Side-chain replacements in an antibody Fv against glutaredoxin

The target is glutaredoxin from Enterobacterales: MQIFDKIKKQINNNHVILYMKGNPKNPQCGFSDRTVKIILFYKIKFTYIDVLKNPDIRKYLPKYANWPTFPQLWVNKELIGGYDILYTLHNNGQLKNILNFKNII

The starting Fv, numbered sequentially along its heavy (H:) and light (L:) chains, is: VH: QVQLQQSGPELVRPGVSVKISCKGSGHDLTRSFIHWVRQSHVKSLEWIGVIWPRFDYANYNQRFKGKATMTVDKSSSTAYLELARLTSEDSAIYYCSRRLPPGEPYTQYWGQGTTLTVSS VL: DIMLTQSPLSLPVSLGDQASISCRSSQGLTDDFGDSALEWYLQKPGQSPKLLIYKASDRASGVPDRFSGSGSGTDFILKISRVEAEDLGVYYCFQMFRMPYTFGGGTKLEIK

Structure prediction before any mutation:
């Protein structure tokens, strides 16, 4: 219960938040590395959480999100997806709008 | 044990429409891309299009614009492919494919295929 | 549209042989991140296509290591180091670089 409230606060308080293995300067898995590279292409501000240093989040975010894997990108309180979805959205030209929809609400 | 169950085979006359269904189990279809592909004896595999209903995104192969319409019913977890003004050239096996479901990246699930035969 | 040309169209082999299948693209398939947007599929008779390789060289989950993909730019190769009976079927390359996405014409791997 307390961990779900913590996760909810993180997502609500950070417009773009990435849950990843490692950190952007030192990603600890290939999909986290590839995901960070996509986000950095857009040169936007984002928050990250290293789930290897936060085992409660690593255990419970998959249940909270109903999404079993990392990385997870959340934008404006919505789970967008992991590497494969971001890569596809980048290639079809929609990712910039999704990352910037803060001003649409 | 993720399954995509497509509707059964169709035998239709030219000029009518058909609606092929692709029912998913276990996961919300709006969290994934749904691709439609057809396979004929003559032309092999052809990509029809992709839909991602969460963001009202759909993109069609130009050859199928006006022929094919992709939709998703969120409440029933079912994707649909409607094909209009059918001719014998539309006779093929039609597949749905669910790419990027929750799980390992590049995981794919394919329906069993729906055979469409357009008679003279 | 990006055209993918596969060769050979038919590849007869004996079990245990090495097999190589070529896919040539009419345009380069290198994305903004340096990866090749090319996939390989196997379709066995009566079955749906099954992903073998993505990004030209990365094996999908559960695909044996006798399958390897290579190439970049416009030229790509799928190799099977030791053909087994379950490897028989039609192989397709597929590009996801630019819509409309397109398949190669297929290469049938069959017993001599």
């Amino acid at each position: 219960m307390q961990i779900f409230d913590k996760i909810k606060k993180q997502i609500n308080n950070n417009h773009v938040i990435l849950y990843m293995k490692g950190n952007p300067k030192n990603p600890q898995c290939g999909f986290s590395d590839r995901t960070v590279k996509i986000i950095l292409f857009y040169k936007i501000k984002f928050t990250y959480i290293d789930v290897l240093k936060n085992p409660d989040i690593r255990k419970y975010l998959p249940k909270y999100a109903n999404w079993p894997t990392f990385p997870q990108l959340w934008v404006n309180k919505e789970l967008i997806g992991g590497y494969d979805i971001l890569y596809t959205l980048h290639n079809n030209g929609q990712l910039k709008n999704i990352l910037n929809f803060k001003n649409i609400i | 044990q993720v399954q995509l169950q497509q509707s059964g085979p169709e035998l239709v006359r030219p000029g009518v429409s058909v609606k092929i269904s692709c029912k998913g189990s276990g996961h919300d279809l709006t969290r994934s891309f749904i691709h439609w592909v057809r396979q004929s004896h003559v032309k092999s595999l052809e990509w029809i299009g992709v839909i991602w209903p969460r963001f009202d995104y759909a993109n069609y192969n130009q050859r199928f614009k006006g022929k094919a319409t992709m939709t998703v019913d969120k409440s029933s977890s079912t994707a649909y492919l409607e094909l209009a003004r059918l001719t014998s050239e539309d006779s093929a096996i039609y597949y749905c494919s669910r790419r990027l479901p929750p799980g390992e990246p590049y995981t794919q699930y394919w329906g069993q295929g729906t055979t469409l035969t357009v008679s003279s | 549209d990006i055209m993918l040309t596969q060769s050979p169209l038919s590849l007869p082999v004996s079990l245990g042989d090495q097999a190589s299948i070529s896919c040539r693209s009419s345009q380069g398939l290198t994305d903004d991140f340096g990866d090749s947007a090319l996939e390989w599929y196997l379709q066995k008779p009566g079955q749906s296509p099954k992903l073998l390789i993505y990004k030209a060289s990365d094996r999908a989950s559960g695909v044996p290591d006798r399958f390897s993909g290579s190439g970049s730019g416009t030229d790509f190769i799928l190799k099977i180091s030791r053909v087994e009976a379950e490897d028989l079927g039609v192989y397709y390359c597929f590009q996801m670089f630019r819509m409309p996405y397109t398949f190669g014409g297929g290469t049938k791997l069959e017993i001599k």

All structures and effects on binding described here are computed predictions, not laboratory measurements.

1. The first replacement is H:Phe55 to Leu, in CDR-H2, where the ring rests against target Ile80 and Ile98. With Leu in place, the binder is predicted to outperform the starting design, and this variant becomes the parent for further changes. Leu keeps the Ile80 contact and the pose shifts: H:Trp52 and H:Arg54 reach target Trp67, while H:Arg54 loses its salt bridge to target Glu78. The smaller hydrophobic side chain may let the loop settle more comfortably.

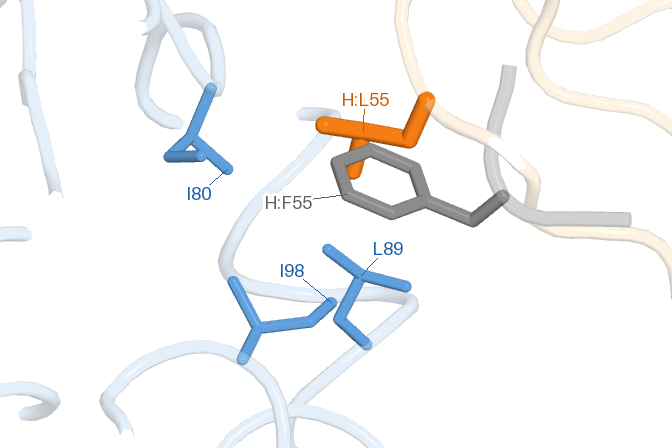
H:Phe55 to Leu, with the old side chain gray, the new one orange, and target Ile80, Leu89 and Ile98 blue. Throughout, dashed lines are the polar contacts of just the one model drawn; the discussion ignores those that don't recur across predictions.

2. L:Phe33 to Ala changes a CDR-L1 residue that lies against target Arg34, Lys37, Ile38 and Tyr87. The variant's predicted binding falls far below the parent's. The model cannot place the binder reliably, so there are no new contacts to read. The ring probably anchors the light chain on these helical residues, a surface that a methyl group cannot cover.

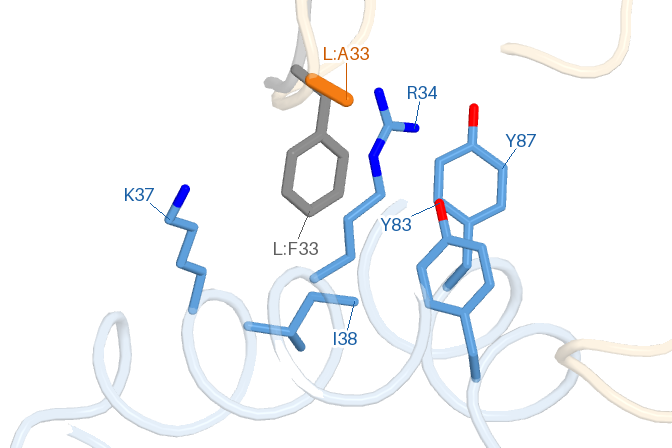
L:Phe33 to Ala, laid onto the parent's pose, with target Arg34, Lys37, Ile38, Tyr83 and Tyr87.

3. L:Phe33 to Gln comes with L:Asp35 to Thr. The Phe occupies the patch just described, and the Asp forms a salt bridge with target Arg34. For the complex, this pair is predicted to be a strongly affinity-reducing change. Again no dependable pose emerges. Losing the ring could be explanation enough, given variant 2, but the two replacements are not separated here.

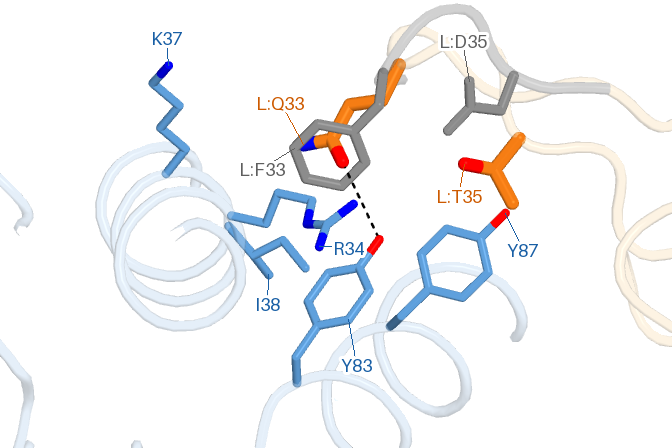
L:Phe33 to Gln and L:Asp35 to Thr, with target Arg34, Lys37, Ile38, Tyr83 and Tyr87.

4. This variant combines H:Trp52 to Tyr, H:Pro102 to Glu and L:Met99 to Val. The Trp touches target Trp67 and Ile85 and hydrogen-bonds to the Ile80 backbone, the Pro grazes target Thr69, and the Met contacts target Asn92. By the model's reckoning, the variant is a stronger binder than the parent, and all three replacements carry forward. Tyr keeps the Ile80 bond and Ile85 contact, Glu sits against Thr69, and Val preserves both the packing and a backbone hydrogen bond to Asn92. This variant alone cannot show which replacement helps.

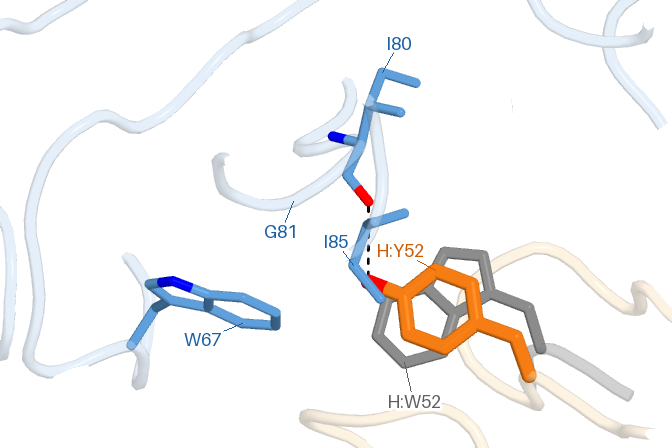
H:Trp52 to Tyr, with target Trp67, Ile80, Gly81 and Ile85.

5. H:Glu102 to Pro restores the original CDR-H3 residue where Glu now touches target Thr69. Modeling suggests that the binder loses affinity. Pro makes no persistent contact with the target. This single reversion indicates that Glu contributes in its own right, perhaps through its longer reach, or because it frees the backbone and supplies the amide hydrogen that proline lacks.

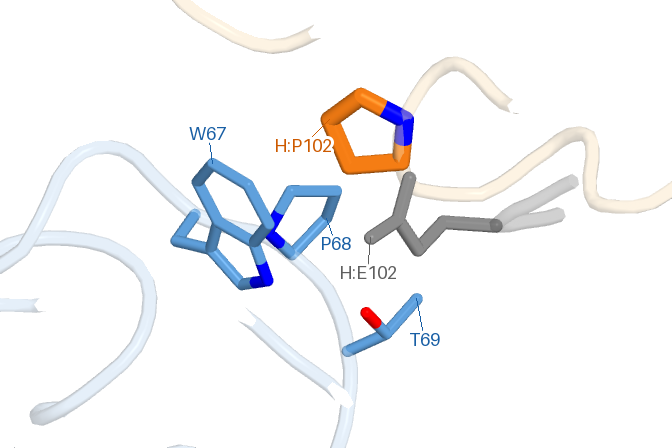
H:Glu102 to Pro, with the parent laid onto the new pose, beside target Trp67, Pro68 and Thr69.

6. H:Tyr52 to Phe is paired with H:Glu102 to Pro. The Tyr bonds to the backbone of target Ile80 and leans on Ile85, while the Glu meets target Thr69. With both replacements in place, the binder is predicted to underperform the parent by a wide margin. Phe retains Ile85 but loses the hydrogen bond, and Pro lies against target Trp67. The drop exceeds that for Pro alone, which suggests that the Tyr hydroxyl matters.

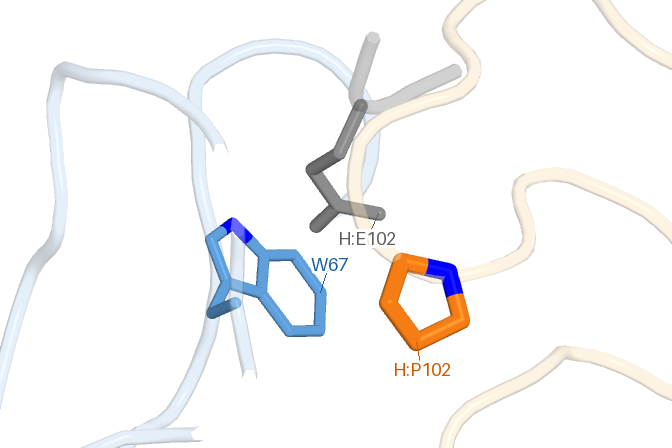
H:Glu102 to Pro, with the parent laid onto the new pose, beside target Trp67.

7. H:Tyr52 to Pro changes the same partner of target Ile80 and Ile85, and H:Gly103 to Glu changes a residue that just brushes target Phe31. The variant's computed binding is far weaker than the parent's. Pro only skims target Leu89, and the new Glu finds no lasting partner. Losing both ring and hydrogen bond at H:52 is a plausible cause, although replacing a flexible glycine may also strain CDR-H3.

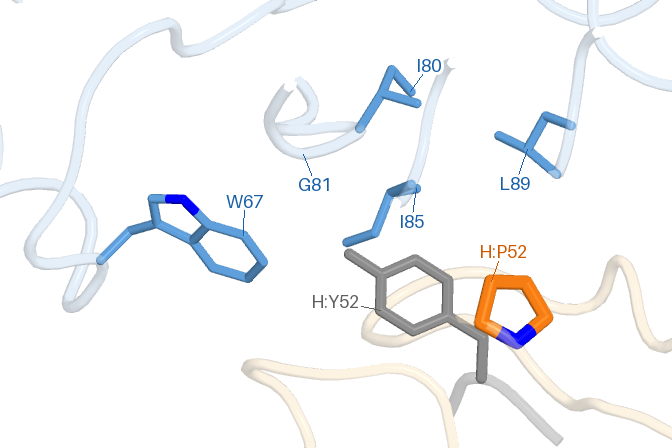
H:Tyr52 to Pro, with target Trp67, Ile80, Gly81, Ile85 and Leu89.

8. H:Arg54 to Ala shortens a CDR-H2 side chain that lies along target Trp67 and Leu79. In the modeled complex, this is an affinity-reducing change. Ala holds neither contact, and H:Arg31 loses its hydrogen bond to target Asn66 and its contact with Pro68. Since the Glu78 salt bridge disappeared in variant 1, the arginine's value probably lies in the packing surface of its long side chain.

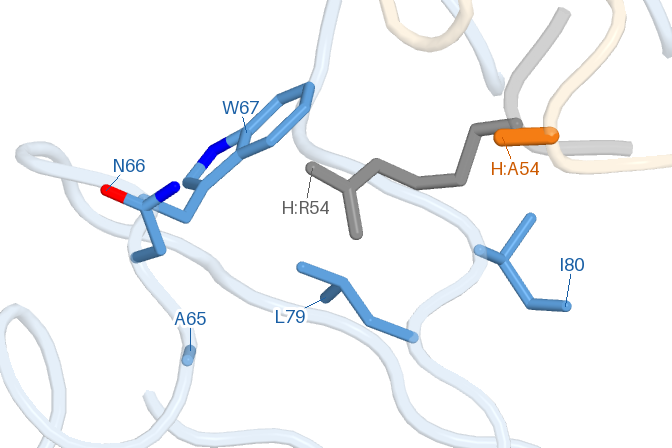
H:Arg54 to Ala, with target Ala65, Asn66, Trp67, Leu79 and Ile80.

9. H:Gln108 to Ala comes with L:Asp32 to Met. The Gln has no regular target contact, while the Asp hydrogen-bonds to target His90. By the model's reckoning, this variant binds more strongly than the parent, and it takes over that role. Ala stays out of contact, Met settles against target Ile38 and His90, and neighboring L:Phe33 adds target Tyr83. A flexible nonpolar side chain plausibly suits Ile38 better than a carboxylate does, but an indirect effect of H:Ala108 cannot be excluded.

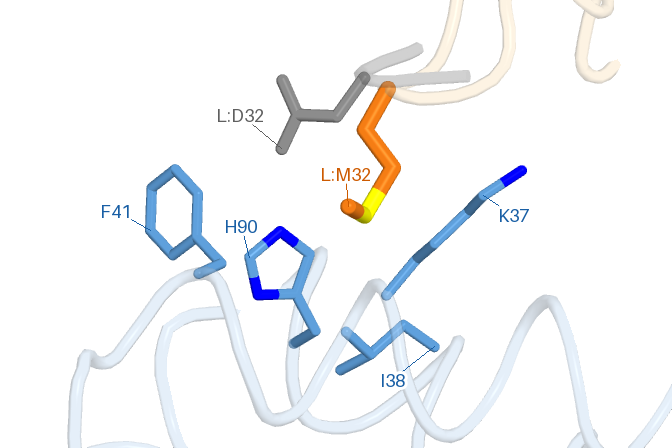
L:Asp32 to Met, with target Lys37, Ile38, Phe41 and His90.

10. H:Phe33 to Trp enlarges the CDR-H1 ring that covers target Ile85, Thr88 and Leu89 on one helix. Modeling suggests that the binder retains about the same affinity, and the parent stays. Trp keeps those contacts and adds hydrogen bonds to target Thr88 and the Asp84 backbone. The extra bonds bring no evident gain, perhaps because they only repay the cost of removing water from the polar groups.

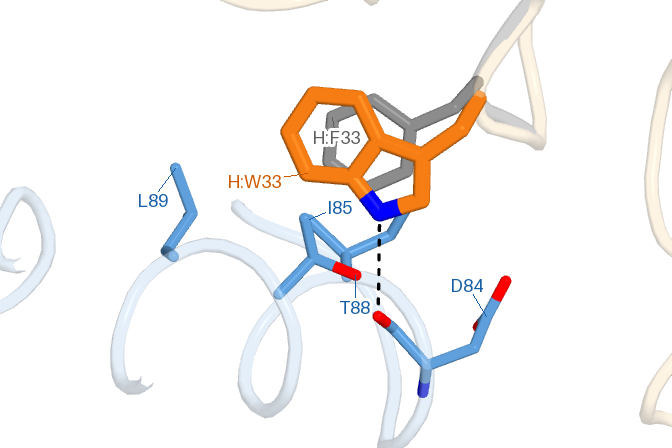
H:Phe33 to Trp, with target Asp84, Ile85, Thr88 and Leu89.

11. Here the replacements are H:Arg31 to Ser, L:Asp31 to Arg and L:Met32 to Tyr. In the parent, H:Arg31 engages target Asn66, Trp67 and Pro68, the Asp hydrogen-bonds to target Tyr87, and the Met touches target Ile38 and His90. With all three in place, the binder is predicted to roughly match the parent, which is kept. Ser retains only Trp67, L:Arg31 lies against target Tyr87 and Asn91, and Tyr meets target Phe41 and His90 while its backbone bonds to Tyr87 and Asn91. The L:Asp35 salt bridge is lost, so gains and losses may cancel.

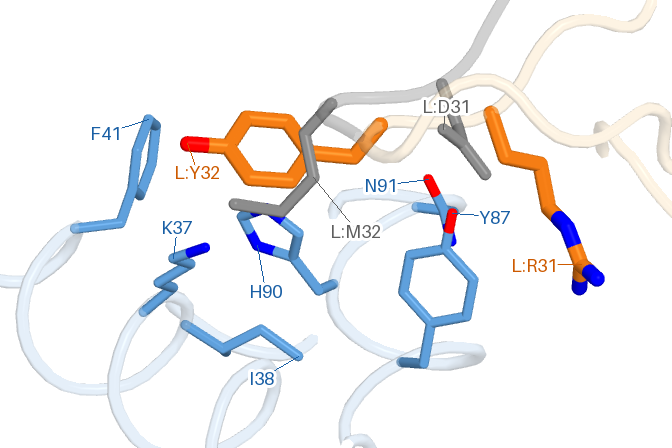
L:Met32 to Tyr and L:Asp31 to Arg, with target Lys37, Ile38, Phe41, Tyr87, His90 and Asn91.

12. H:Tyr57 to Val is combined with L:Ala37 to Ile. The Tyr rests on target Leu89 and Gln94, and the Ala scarcely reaches target Tyr87. The variant's predicted binding surpasses the parent's, and both replacements carry forward. Val keeps Gln94, and Ile still only grazes Tyr87. The backbones of H:Ala58 and L:Phe97 gain hydrogen bonds to target Gln94 and Asn91, respectively, and H:Glu102 reaches target Asp84, while bonds to target Asn66 disappear. The benefit may come from this wider resettling, and neither replacement can be credited alone.

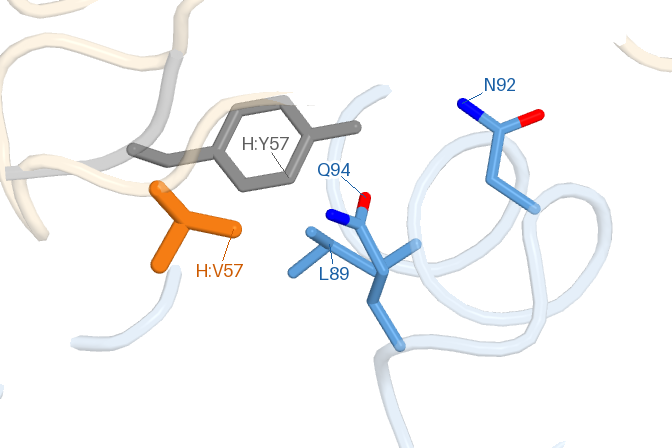
H:Tyr57 to Val, with target Leu89, Asn92 and Gln94.

13. H:Arg31 to Lys comes with L:Ile37 to Thr. The Arg sits against target Trp67 and Pro68, and the Ile is at the fringe of target Tyr87. For the complex, the pair is computed to reduce affinity. Lys keeps Trp67 and bonds to the backbone of target Asn66, while Thr remains marginal. Elsewhere, H:Glu102 loses its contact with target Gly82 and its backbone bond to Asp84, and L:Phe97 loses its bond to target Asn91. These indirect losses may explain the result, though either replacement could cause them.

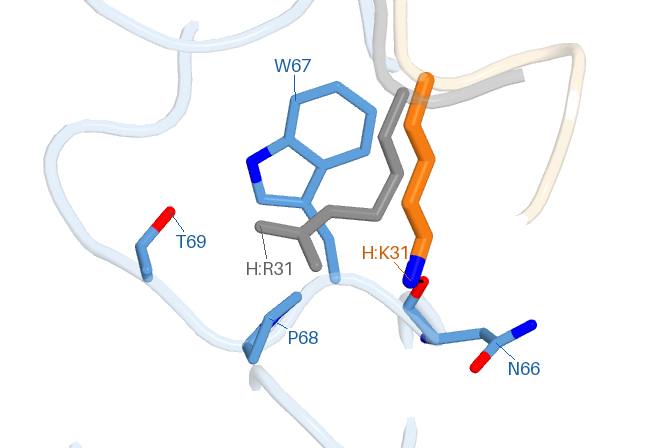
H:Arg31 to Lys, with target Asn66, Trp67, Pro68 and Thr69.

14. L:Phe33 to Tyr is paired with L:Val99 to Asn. The Phe contacts target Arg34, Lys37, Ile38, Tyr83 and Tyr87, whereas the Val now only brushes target Asn92. By the model's reckoning, the variant is about as good a binder as the parent, and it is not adopted. Tyr keeps Arg34 and both tyrosines and bonds to the Arg34 backbone, while Asn has no stable contact. Set beside the Ala and Gln variants, this suggests that the aromatic ring is what counts at L:33.

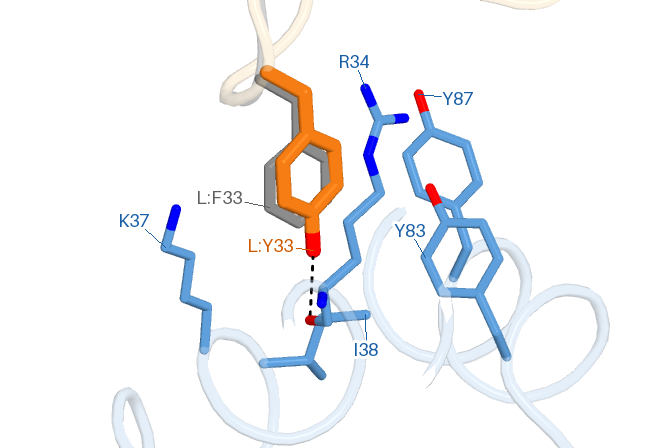
L:Phe33 to Tyr, with target Arg34, Lys37, Ile38, Tyr83 and Tyr87.

15. H:Leu55 to Tyr alters a side chain that now touches both target Ile80 and Ile98. Modeling suggests that the binder loses affinity. Tyr keeps Ile80 but exchanges Ile98 for target Glu78, and H:Arg54 comes away from target Leu79. Leu has now been preferred to both Phe and Tyr, so this hydrophobic spot seems to fit a branched aliphatic group better than a ring.

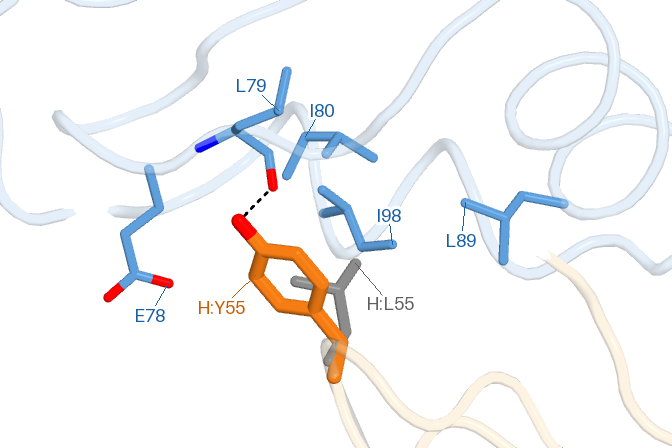
H:Leu55 to Tyr, with target Glu78, Leu79, Ile80, Leu89 and Ile98.

16. L:Asp35 to Leu puts a nonpolar residue at the site of the salt bridge with target Arg34. With Leu in place, the binder is expected to be about level with the parent, so Asp stays. Leu makes only glancing contact with Arg34. The bridge apparently adds little net strength, as is common for surface ion pairs, which further implicates the missing ring in variant 3.

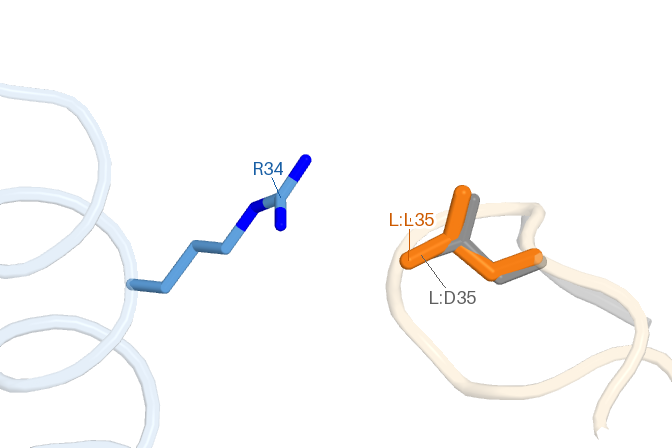
L:Asp35 to Leu, with target Arg34.

17. This variant carries H:Phe33 to Ile, H:Ala58 to Gln and L:Met32 to Ser. The Phe covers target Ile85, Thr88 and Leu89, the Ala backbone bonds to target Gln94, and the Met lightly touches target Lys37, Ile38 and His90. The variant's predicted binding falls short of the parent's. Ile loses Leu89, Gln preserves the backbone bond, and Ser has no consistent contact. H:Tyr52 also shifts toward target Asn92, giving up its Ile80 bond. Reduced packing at H:33 may let it move, but the individual effects are unresolved.

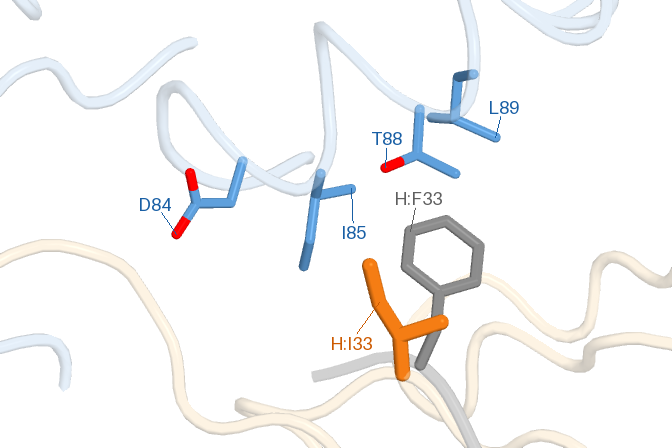
H:Phe33 to Ile, with target Asp84, Ile85, Thr88 and Leu89.

The best design overall is variant 12, which has a confidently modeled interface and is predicted to bind far better than the starting Fv: VH: QVQLQQSGPELVRPGVSVKISCKGSGHDLTRSFIHWVRQSHVKSLEWIGVIYPRLDVANYNQRFKGKATMTVDKSSSTAYLELARLTSEDSAIYYCSRRLPEGEPYTAYWGQGTTLTVSS VL: DIMLTQSPLSLPVSLGDQASISCRSSQGLTDMFGDSILEWYLQKPGQSPKLLIYKASDRASGVPDRFSGSGSGTDFILKISRVEAEDLGVYYCFQMFRVPYTFGGGTKLEIK

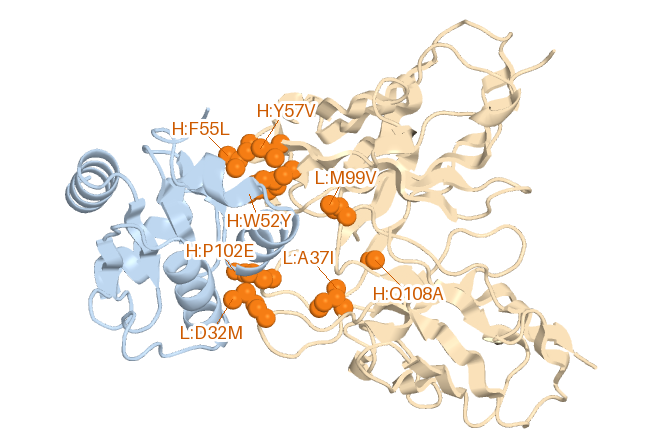
The whole final complex, with the target pale blue, the binder pale orange, and side chains that differ from the start as orange spheres.

This design carries H:Tyr52, H:Leu55, H:Val57, H:Glu102, H:Ala108, L:Met32, L:Ile37 and L:Val99. Only H:Leu55 and H:Glu102 are supported by single replacements, and the others earn their places as members of groups.

On the light chain, the predictions favor an aromatic ring at L:33, Phe or apparently Tyr, against the target helices bearing Arg34 and Tyr87. On the heavy chain, they favor a ring with a hydrogen-bond donor at H:52 for target Ile85 and the Ile80 backbone, the long Arg at H:54 across target Trp67 and Leu79, and Leu at H:55 against target Ile80 and Ile98. Either Phe or Trp serves at H:33 over target Ile85, Thr88 and Leu89. Glu is preferred to Pro at H:102, where it ends up against target Phe31 and Gly82 and bonds to the backbone of Tyr83 and Asp84, despite the like charge of Asp84.

The predictions argue against small or polar nonaromatic residues at L:33, losing the donor at H:52, trimming H:54 to Ala, a ring at H:55 and proline at H:102. Polar contacts need judging one at a time: the bond to the target Ile80 backbone appears important, whereas adding hydrogen bonds at H:33 or removing the L:Asp35 salt bridge leaves predicted binding about the same.